The target is the S4 domain protein YaaA from the Terrabacteria group: MKEVRISTEYITLGQFLKLAYIVDTGGQAKAFLADRSVYVNGEPENKRGKKLYKNDIIAVEGCGKFKITGN

The starting antibody Fv has a heavy chain (HC) and a light chain (LC), each numbered sequentially: VH: QVQLVQSGAEVKKPGSSVKVSCKASGYTFTSRSMSWVRQAPGQGLEYLGIIYPKSGRANYNEKFKGRVTITADKSTSTAYMELSSLRSEDTAVYYCARELLFSLSDGDFQDVWGQGTMVTVSS VL: DVVMTQSPLSLPVTLGQPASISCRSSQSVQRGNINTYLYWFQQRPGQSPRRLIYEASERDSGVPDRFSGSGSGTDFTLKISRVEAEDVGVYYCMQGLHFPYTFGQGTKLEIK

Here is the predicted structure of the unmutated complex.
């Protein structure tokens, strides 16, 4: 399981997709979420504004699973 | 149990079209991408395209541009691949496959392949 | 298109001995330090393909631990530590980063 470390209270799903090198821009994040399945803690998610917190598990179609980690 | 069941073998004449179906069961059809791959007799695997049933958007290998159409019917959980202007070189087994590019540990997102559909193009 | 080149194309192996298959891509199949879009498939005679390895080195569920993948960037390897009779078949690498996704030519593994 890959880790994405954040220093803030949360990041958005759109920010996560960029930090994880899945997309390069916010517009690409929107298109990606329209096409691909993403799960936050096992639940389907399609909003790039969804807040992600430490210990959240993100599963991304084509990329695997990621864990949000803190400092 | 996750299954992909494809339509039966077809024999076609050059210049005609074929449409292969792939009926999915055992999972939420719109939650996973579906790929189409073919294999000519004695040859390797060739990627045709992918559909995202969630949006209905499809991407096609440019080699087949203008001849391949991939669609999905959410109401029947069935994906379709149509190949037009058939040539003898299109003789192959055609596979649908779920989740070629995505896996989670513990096997929840394993690839699942249809049984294959033999399409024979002969004059 | 990204070209995936496998070596060898034919691999006769004595039962119980190791086997190694190389796959080289014409472009990097990694994105950042996190994502490697390299996959290995097995096709046994008369069967549909089955994915063995994703992310270059991760075994799919139910894949025996005698199979291992390694590599990065453009150079990748599939190893079988001790070949068994059921390992006969054709092995394909595939890249899933640059559309259209592409397969290697295949490596036919046979028991000699």
């Amino acid at each position: 399981m890959k880790e994405v470390r954040i220093s803030t209270e949360y990041i958005t799903l759109g920010q996560f997709l960029k930090l994880a090198y899945i997309v390069d821009t916010g517009g690409q994040a929107k298109a990606f979420l329209a096409d691909r399945s993403v799960y936050v803690n096992g639940e389907p998610e399609n909003k790039r504004g969804k807040k992600l917190y430490k210990n959240d598990i993100i599963a991304v179609e084509g990329c695997g699973k990621f864990k949000i980690t803190g400092n | 149990q996750v299954q992909l069941v494809q339509s039966g073998a077809e024999v076609k004449k050059p210049g005609s079209s074929v449409k292969v179906s792939c009926k999915a069961s055992g999972y939420t059809f719109t939650s996973r991408s579906m790929s189409w791959v073919r294999q000519a007799p004695g040859q390797g695997l060739e990627y045709l395209g992918i559909i995202y049933p969630k949006s209905g958007r499809a991407n096609y290998n440019e080699k087949f541009k203008g001849r391949v159409t991939i669609t999905a019917d959410k109401s029947t959980s069935t994906a379709y691949m149509e190949l037009s202007s058939l040539r003898s070189e299109d003789t192959a087994v055609y596979y649908c496959a779920r989740e070629l590019l995505f896996s989670l540990s513990d096997g929840d997102f394993q690839d699942v392949w249809g049984q294959g559909t033999m399409v024979t193009v002969s004059s | 298109d990204v070209v995936m080149t496998q070596s060898p194309l034919s691999l006769p192996v004595t039962l119980g001995q190791p086997a190694s298959i190389s796959c080289r891509s014409s472009q990097s199949v990694q994105r950042g330090n996190i994502n490697t879009y390299l996959y290995w498939f097995q096709q046994r005679p008369g069967q549909s393909p089955r994915r063995l390895i994703y992310e270059a080195s991760e075994r799919d569920s139910g894949v025996p631990d005698r199979f291992s993948g390694s590599g990065s960037g453009t150079d990748f390897t599939l190893k079988i530590s001790r070949v068994e009779a059921e390992d006969v078949g054709v092995y394909y690498c595939m890249q899933g980063l640059h559309f259209p996704y592409t397969f290697g030519q295949g490596t036919k593994l046979e028991i000699k």

All structures and effects described here are computed predictions, not measurements, and real binding may differ.

The first mutant combines HC Y52H, R57G and L104V. In the starting design, HC Y52 lies against target D35 and R36 and hydrogen-bonds to R36, HC R57 forms a salt bridge with D35, and HC L104 touches target A59 and K65. Applied to this design, the incumbent, the mutations are predicted to disfavor binding and are discarded. The mutant cannot be placed reliably on the target, but glycine cannot keep the salt bridge, and the other replacements offer less packing surface.

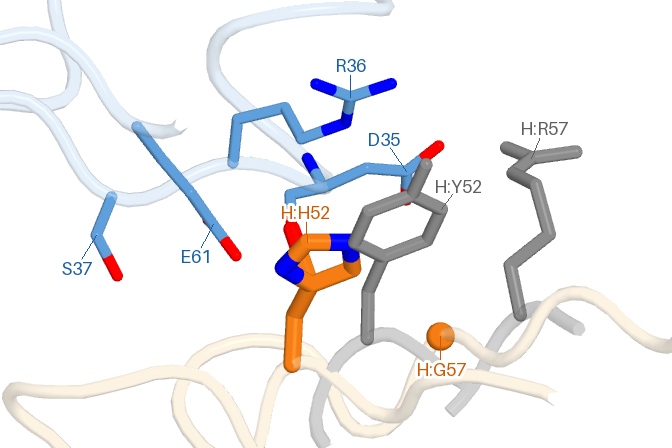
HC Y52H and R57G near target D35 and R36, with old side chains gray, new ones orange and target residues blue. Dashes in these pictures mark polar contacts in a single prediction; a bond that most other predictions lack is treated as absent in the text.

The second mutant carries HC S33R, HC F102I and LC Y39Q. HC S33 hydrogen-bonds to target E61 through both backbone and side chain, HC F102 covers target A59 to G62 and G64, and LC Y39 grazes G62. The predicted outcome is a loss of affinity, so the incumbent stays. The new geometry is uncertain. Arginine complements the charge of E61 but may be too large for the serine's place.

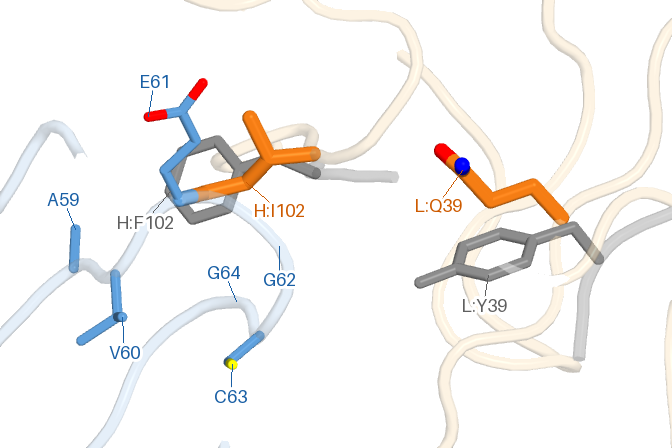
HC F102I and LC Y39Q beside target A59 to G64.

Next come HC S55H, HC L104D and LC R31I. HC S55 hydrogen-bonds to target D35, HC L104 meets target A59 and K65, and LC R31 rests on target Y21 while bonding to the I22 backbone. This variant is expected to be a far weaker binder than the incumbent and is dropped. No dependable complex emerges, though isoleucine's side chain cannot donate the hydrogen bond that arginine does.

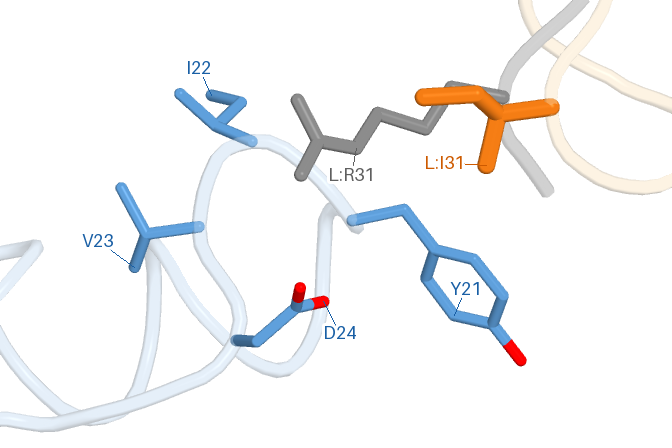
LC R31I laid onto the earlier pose, with target Y21 to D24.

Another mutant joins HC Y52Q, HC L101I and LC Y37H. HC Y52 sits against target D35 and R36, HC L101 brushes target G62 and C63, and LC Y37 packs against C63. In the model, these mutations disfavor binding, and the incumbent remains. With no trustworthy pose, the loss of aromatic packing from the tyrosines is only a plausible cause.

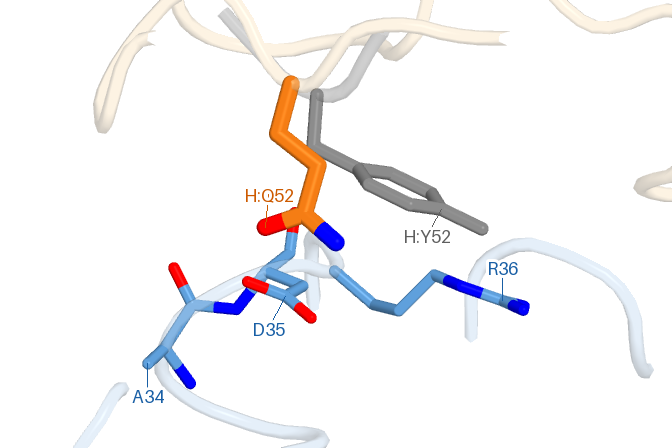
HC Y52Q laid onto the earlier pose, with target A34, D35 and R36.

HC L101V, HC L104R and LC E55Y change the leucines beside target G62 and K65, respectively, and a glutamate that pairs with target K2. A loss of affinity is predicted, and none is kept. The binding geometry is unresolved, but charge suggests a reason: the mutant removes an acid beside one target lysine and puts a positive charge near another.

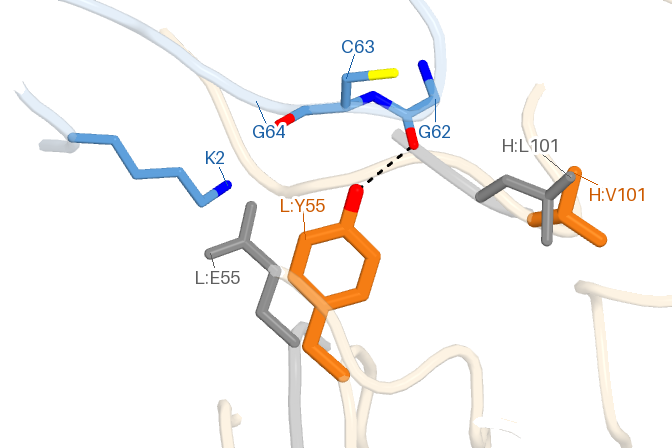
LC E55Y and HC L101V with target K2 and G62 to G64.

The sixth mutant has HC L101I, HC D111L and LC R31K. HC L101 only skims target G62 and C63, HC D111 has no stable target contact, and LC R31 engages target Y21 and the I22 backbone. It is a stronger predicted binder and becomes the incumbent. LC K31 stays against Y21 and trades the backbone hydrogen bond for a salt bridge with target D24. Neither new HC residue touches the target steadily, while HC L104 gains contact with target G64. The new charge pair may explain the gain, but it is not tested alone.

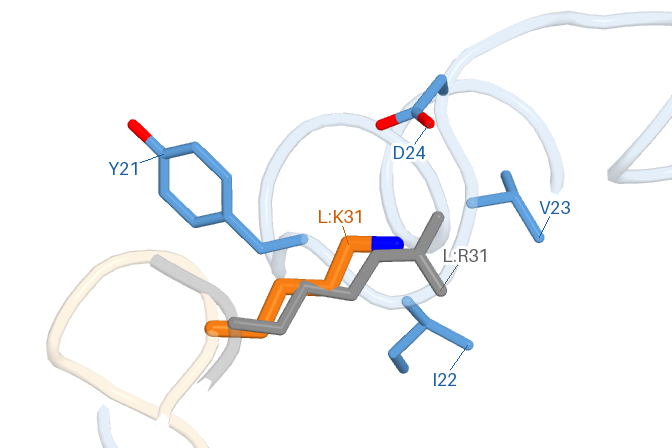
LC R31K with target Y21 to D24.

On this background come HC F102Y, HC G107E and LC N35H. HC F102 now rests on target G62, HC G107 has no regular partner, and LC N35 hydrogen-bonds to target K2 and the A20 backbone. Applied to the incumbent, the set is computed to disfavor binding and is rejected. LC H35 keeps those bonds and adds packing with target K2, Y21 and F66, and HC Y102 reaches target C63. However, HC L104 and D106 lose hold of target K65, and HC R32 of target Y39, which may outweigh the additions.

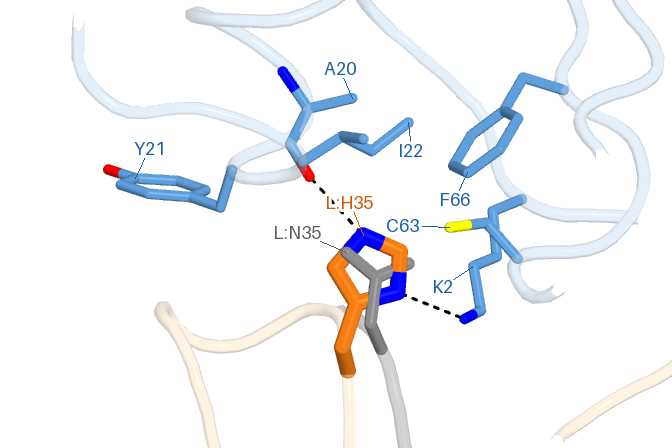
LC N35H among target K2, A20, Y21 and F66.

LC N35H is next combined with HC F109R and LC A56G. LC N35 bonds to target K2 and A20, HC F109 lies against target Y39, and LC A56 makes no lasting contact. The prediction is lower affinity, so the incumbent stands. HC R109 touches target E61 without forming a salt bridge, LC H35 adds contact with target Y21, and LC Y37 leaves target C63. Exchanging aromatic packing for an unpaired charge may be costly.

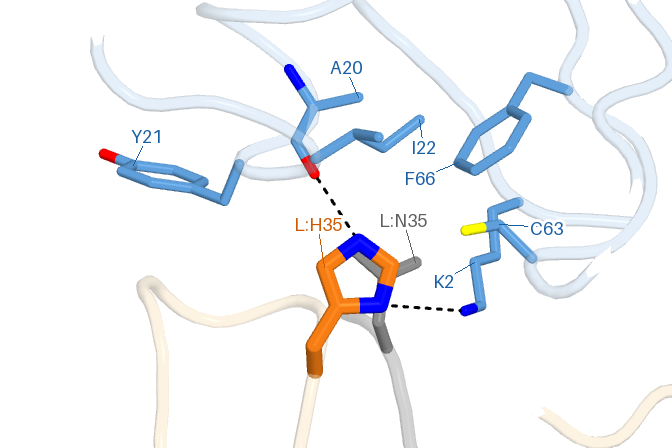
LC N35H with target K2, A20, Y21 and C63.

The ninth mutant groups HC F102Y, HC F109R and LC N35H, replacing residues that meet target G62, Y39, and K2 with A20, respectively. It is modelled as a weaker binder and is set aside. HC Y102 shifts to target R36, HC R109 scarcely reaches target V60, and LC H35 touches target Y21 but lacks the K2 bond. HC Y52 also loses its hydrogen bond to R36, suggesting a disturbance beyond the mutated sites.

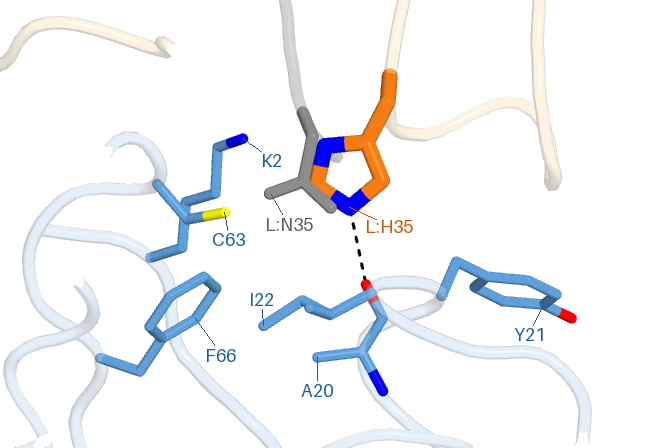
LC N35H beside target K2, A20 and Y21.

HC L100P, HC S103L and LC A56G all replace residues without steady target contacts. Together they are predicted to favor binding, and this mutant becomes the incumbent. HC L103 packs against target Y39 and makes a backbone hydrogen bond to target K65. HC P100 grazes target G62, and HC I101 settles onto Y39 and E61, although HC R32 loses its bond to Y39. Leucine suits the face of a tyrosine ring, and proline may steady the CDR-H3 loop, but their contributions cannot be separated.

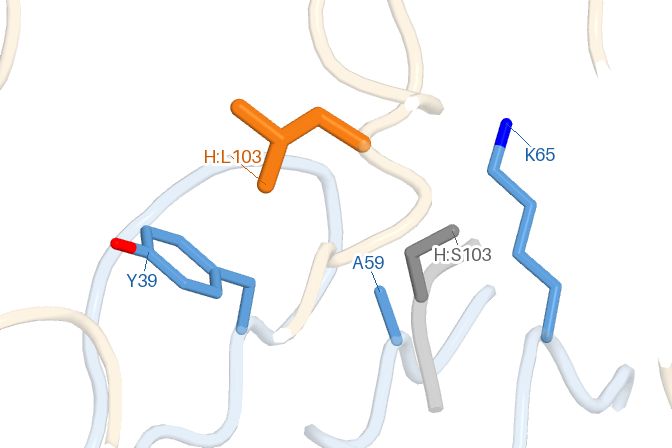
HC S103L with target Y39, A59 and K65, the old binder laid onto the new pose.

The next mutations are HC I101V, LC K31E and LC Y39T. HC I101 touches target Y39 and E61, LC K31 meets target Y21 and pairs with D24, and LC Y39 brushes target G62. The computed outcome is a loss of affinity, leaving the incumbent unchanged. HC V101 and LC E31 preserve the packing, while LC T39 makes no steady contact. The salt bridge disappears, and placing an acid near D24 is the likeliest penalty.

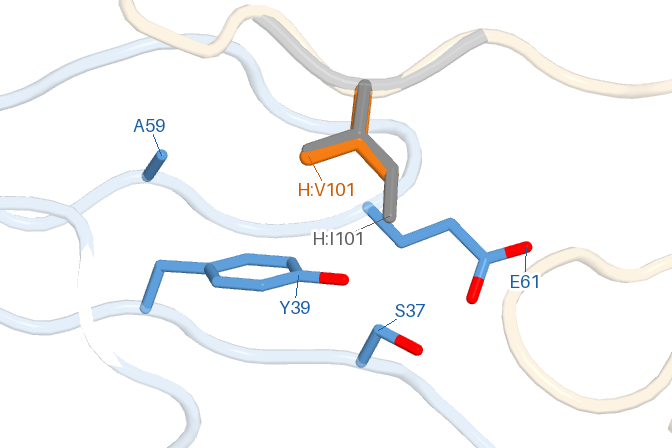
HC I101V with target Y39 and E61.

The twelfth mutant carries HC P53T, F102Y and L104D. In the incumbent, HC P53 has no stable partner, HC F102 lies against target K65, and HC L104 has moved to target N41, G42 and I57. The variant is expected to be a stronger binder and takes over as incumbent. HC D104 forms a salt bridge with K65, and HC Y102 spans target G64 and K65. HC T53 makes no steady contact, and the backbone bond of HC L103 is lost. Pairing the lysine with an acid plausibly helps. Both F102Y and L104D appear in earlier rejected mutants, so their value may depend on the remodelled loop or be masked there by other mutations.

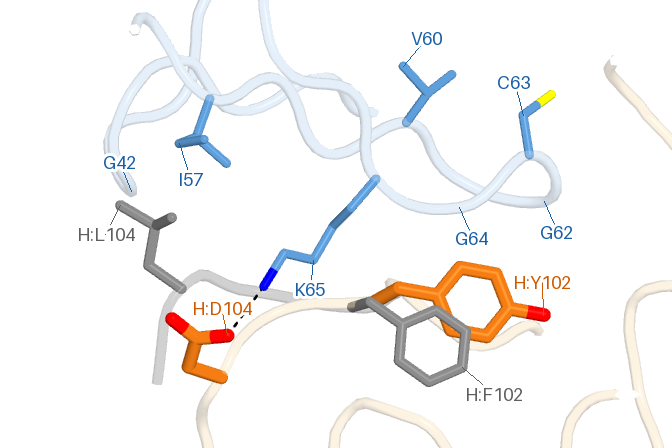
HC F102Y and L104D with target G42, I57, G64 and K65.

HC Y52P, S55R and L103Y follow. HC Y52 covers target D35 and R36, HC S55 hydrogen-bonds to D35, and HC L103 rests on target Y39. Applied to the incumbent, they are predicted to disfavor binding strongly and are discarded. The complex is too uncertain to assign contacts. Proline removes an aromatic ring and may distort CDR-H2, while the other replacements may crowd their sites.

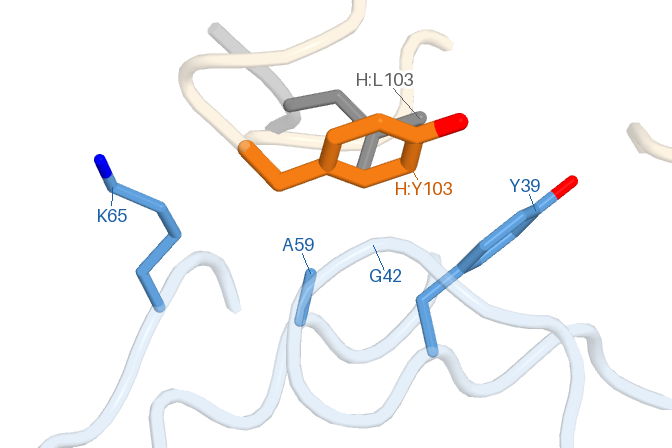
HC L103Y near target Y39, A59 and K65.

LC Q30E, N35H and G96S come next. Of the original residues, only LC N35 holds the target steadily, bonding to its K2 and the backbone of A20 and now Y21. The predicted result is reduced affinity, and the incumbent is retained. LC H35 packs against target Y21 and F66 but lacks the Y21 backbone bond, and LC Y37 loses target C63. The bulkier ring may unsettle CDR-L1.

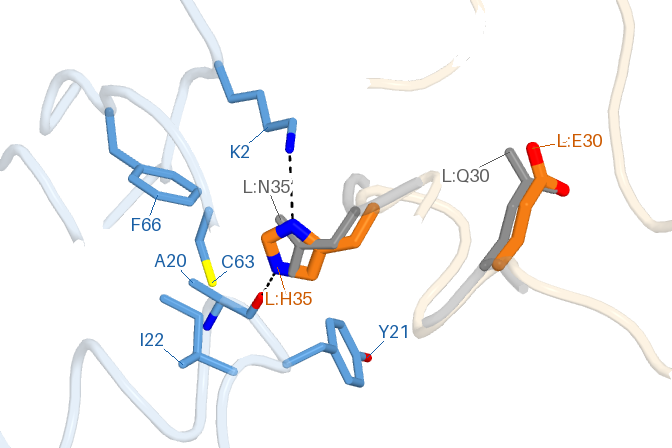
LC N35H and Q30E with target K2, A20, Y21 and F66.

Another mutant joins LC N35H to HC M34I and LC Y101R. LC N35 bonds to target K2, A20 and Y21, HC M34 has no lasting contact, and LC Y101 hydrogen-bonds to target R36. It is a weaker predicted binder and is not kept. LC H35 again trades a backbone bond for packing, and LC Y37 again leaves target C63. LC R101 makes no steady contact, perhaps because R36 repels it.

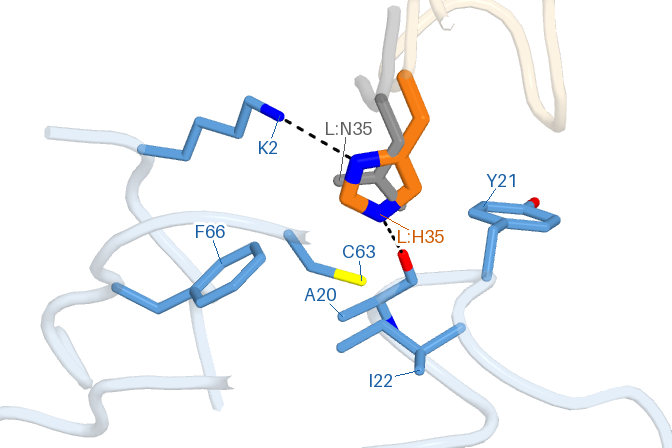
LC N35H near target K2, Y21, C63 and F66.

HC S105N, LC Q30E and LC N35H alter two residues without regular target partners and the asparagine that bonds to target K2, A20 and Y21. In the model they disfavor binding, and the incumbent holds. HC N105 and LC E30 gain no steady contact, while LC H35 makes the same trade and LC Y37 loses target C63. Every mutant containing LC N35H fares worse, which casts suspicion on histidine, although it is never tested alone and no single lost contact explains all the cases.

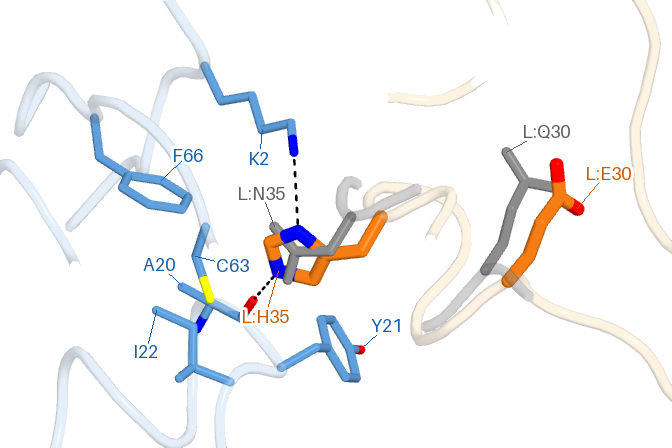
LC N35H and Q30E beside target K2, A20, Y21 and C63.

The best design overall is the twelfth mutant, predicted to bind far better than the start. It carries HC P53T, L100P, L101I, F102Y, S103L, L104D and D111L, with LC R31K and A56G: VH: QVQLVQSGAEVKKPGSSVKVSCKASGYTFTSRSMSWVRQAPGQGLEYLGIIYTKSGRANYNEKFKGRVTITADKSTSTAYMELSSLRSEDTAVYYCAREPIYLDSDGDFQLVWGQGTMVTVSS VL: DVVMTQSPLSLPVTLGQPASISCRSSQSVQKGNINTYLYWFQQRPGQSPRRLIYEGSERDSGVPDRFSGSGSGTDFTLKISRVEAEDVGVYYCMQGLHFPYTFGQGTKLEIK

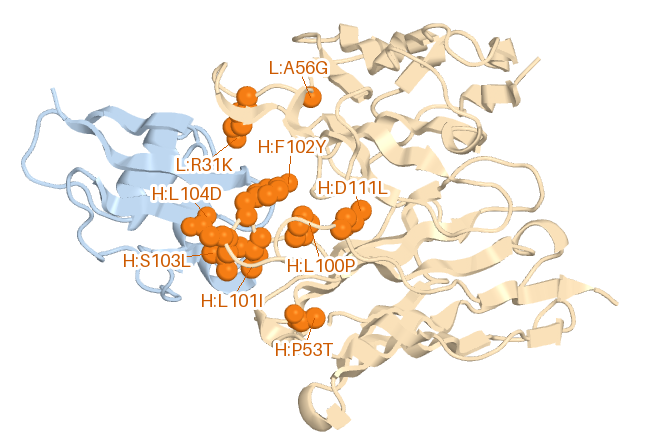
The final complex, with the target pale blue, the binder pale orange and side chains that differ from the start as orange spheres.

The predictions favor a CDR-H3 that combines hydrophobic packing with matched charge: aliphatic side chains at HC 101 and 103 against target Y39, an aromatic ring at HC 102 over target G64 and K65, and an acid at HC 104 facing K65. Around target D35 and R36, they favor keeping aromatic HC Y52, small polar HC S55, basic HC K54 and R57, and the hydrogen-bonding LC Y101. HC S31 and S33 supply hydrogen bonds to target S37 and E61.

Elsewhere on the light chain, the favored residues are lysine at LC 31 for target D24, glutamate at LC 55 for target K2, tyrosine at LC 37 against target C63, and a compact asparagine at LC 35 for K2 and the target backbone at A20 and Y21. Because the mutations come in groups, each preference is an inference. With that limit, the predictions argue against removing or reversing charge pairs, replacing HC Y52, enlarging HC S33 or S55, and introducing arginine at HC 109 or histidine at LC 35, even where the histidine adds packing.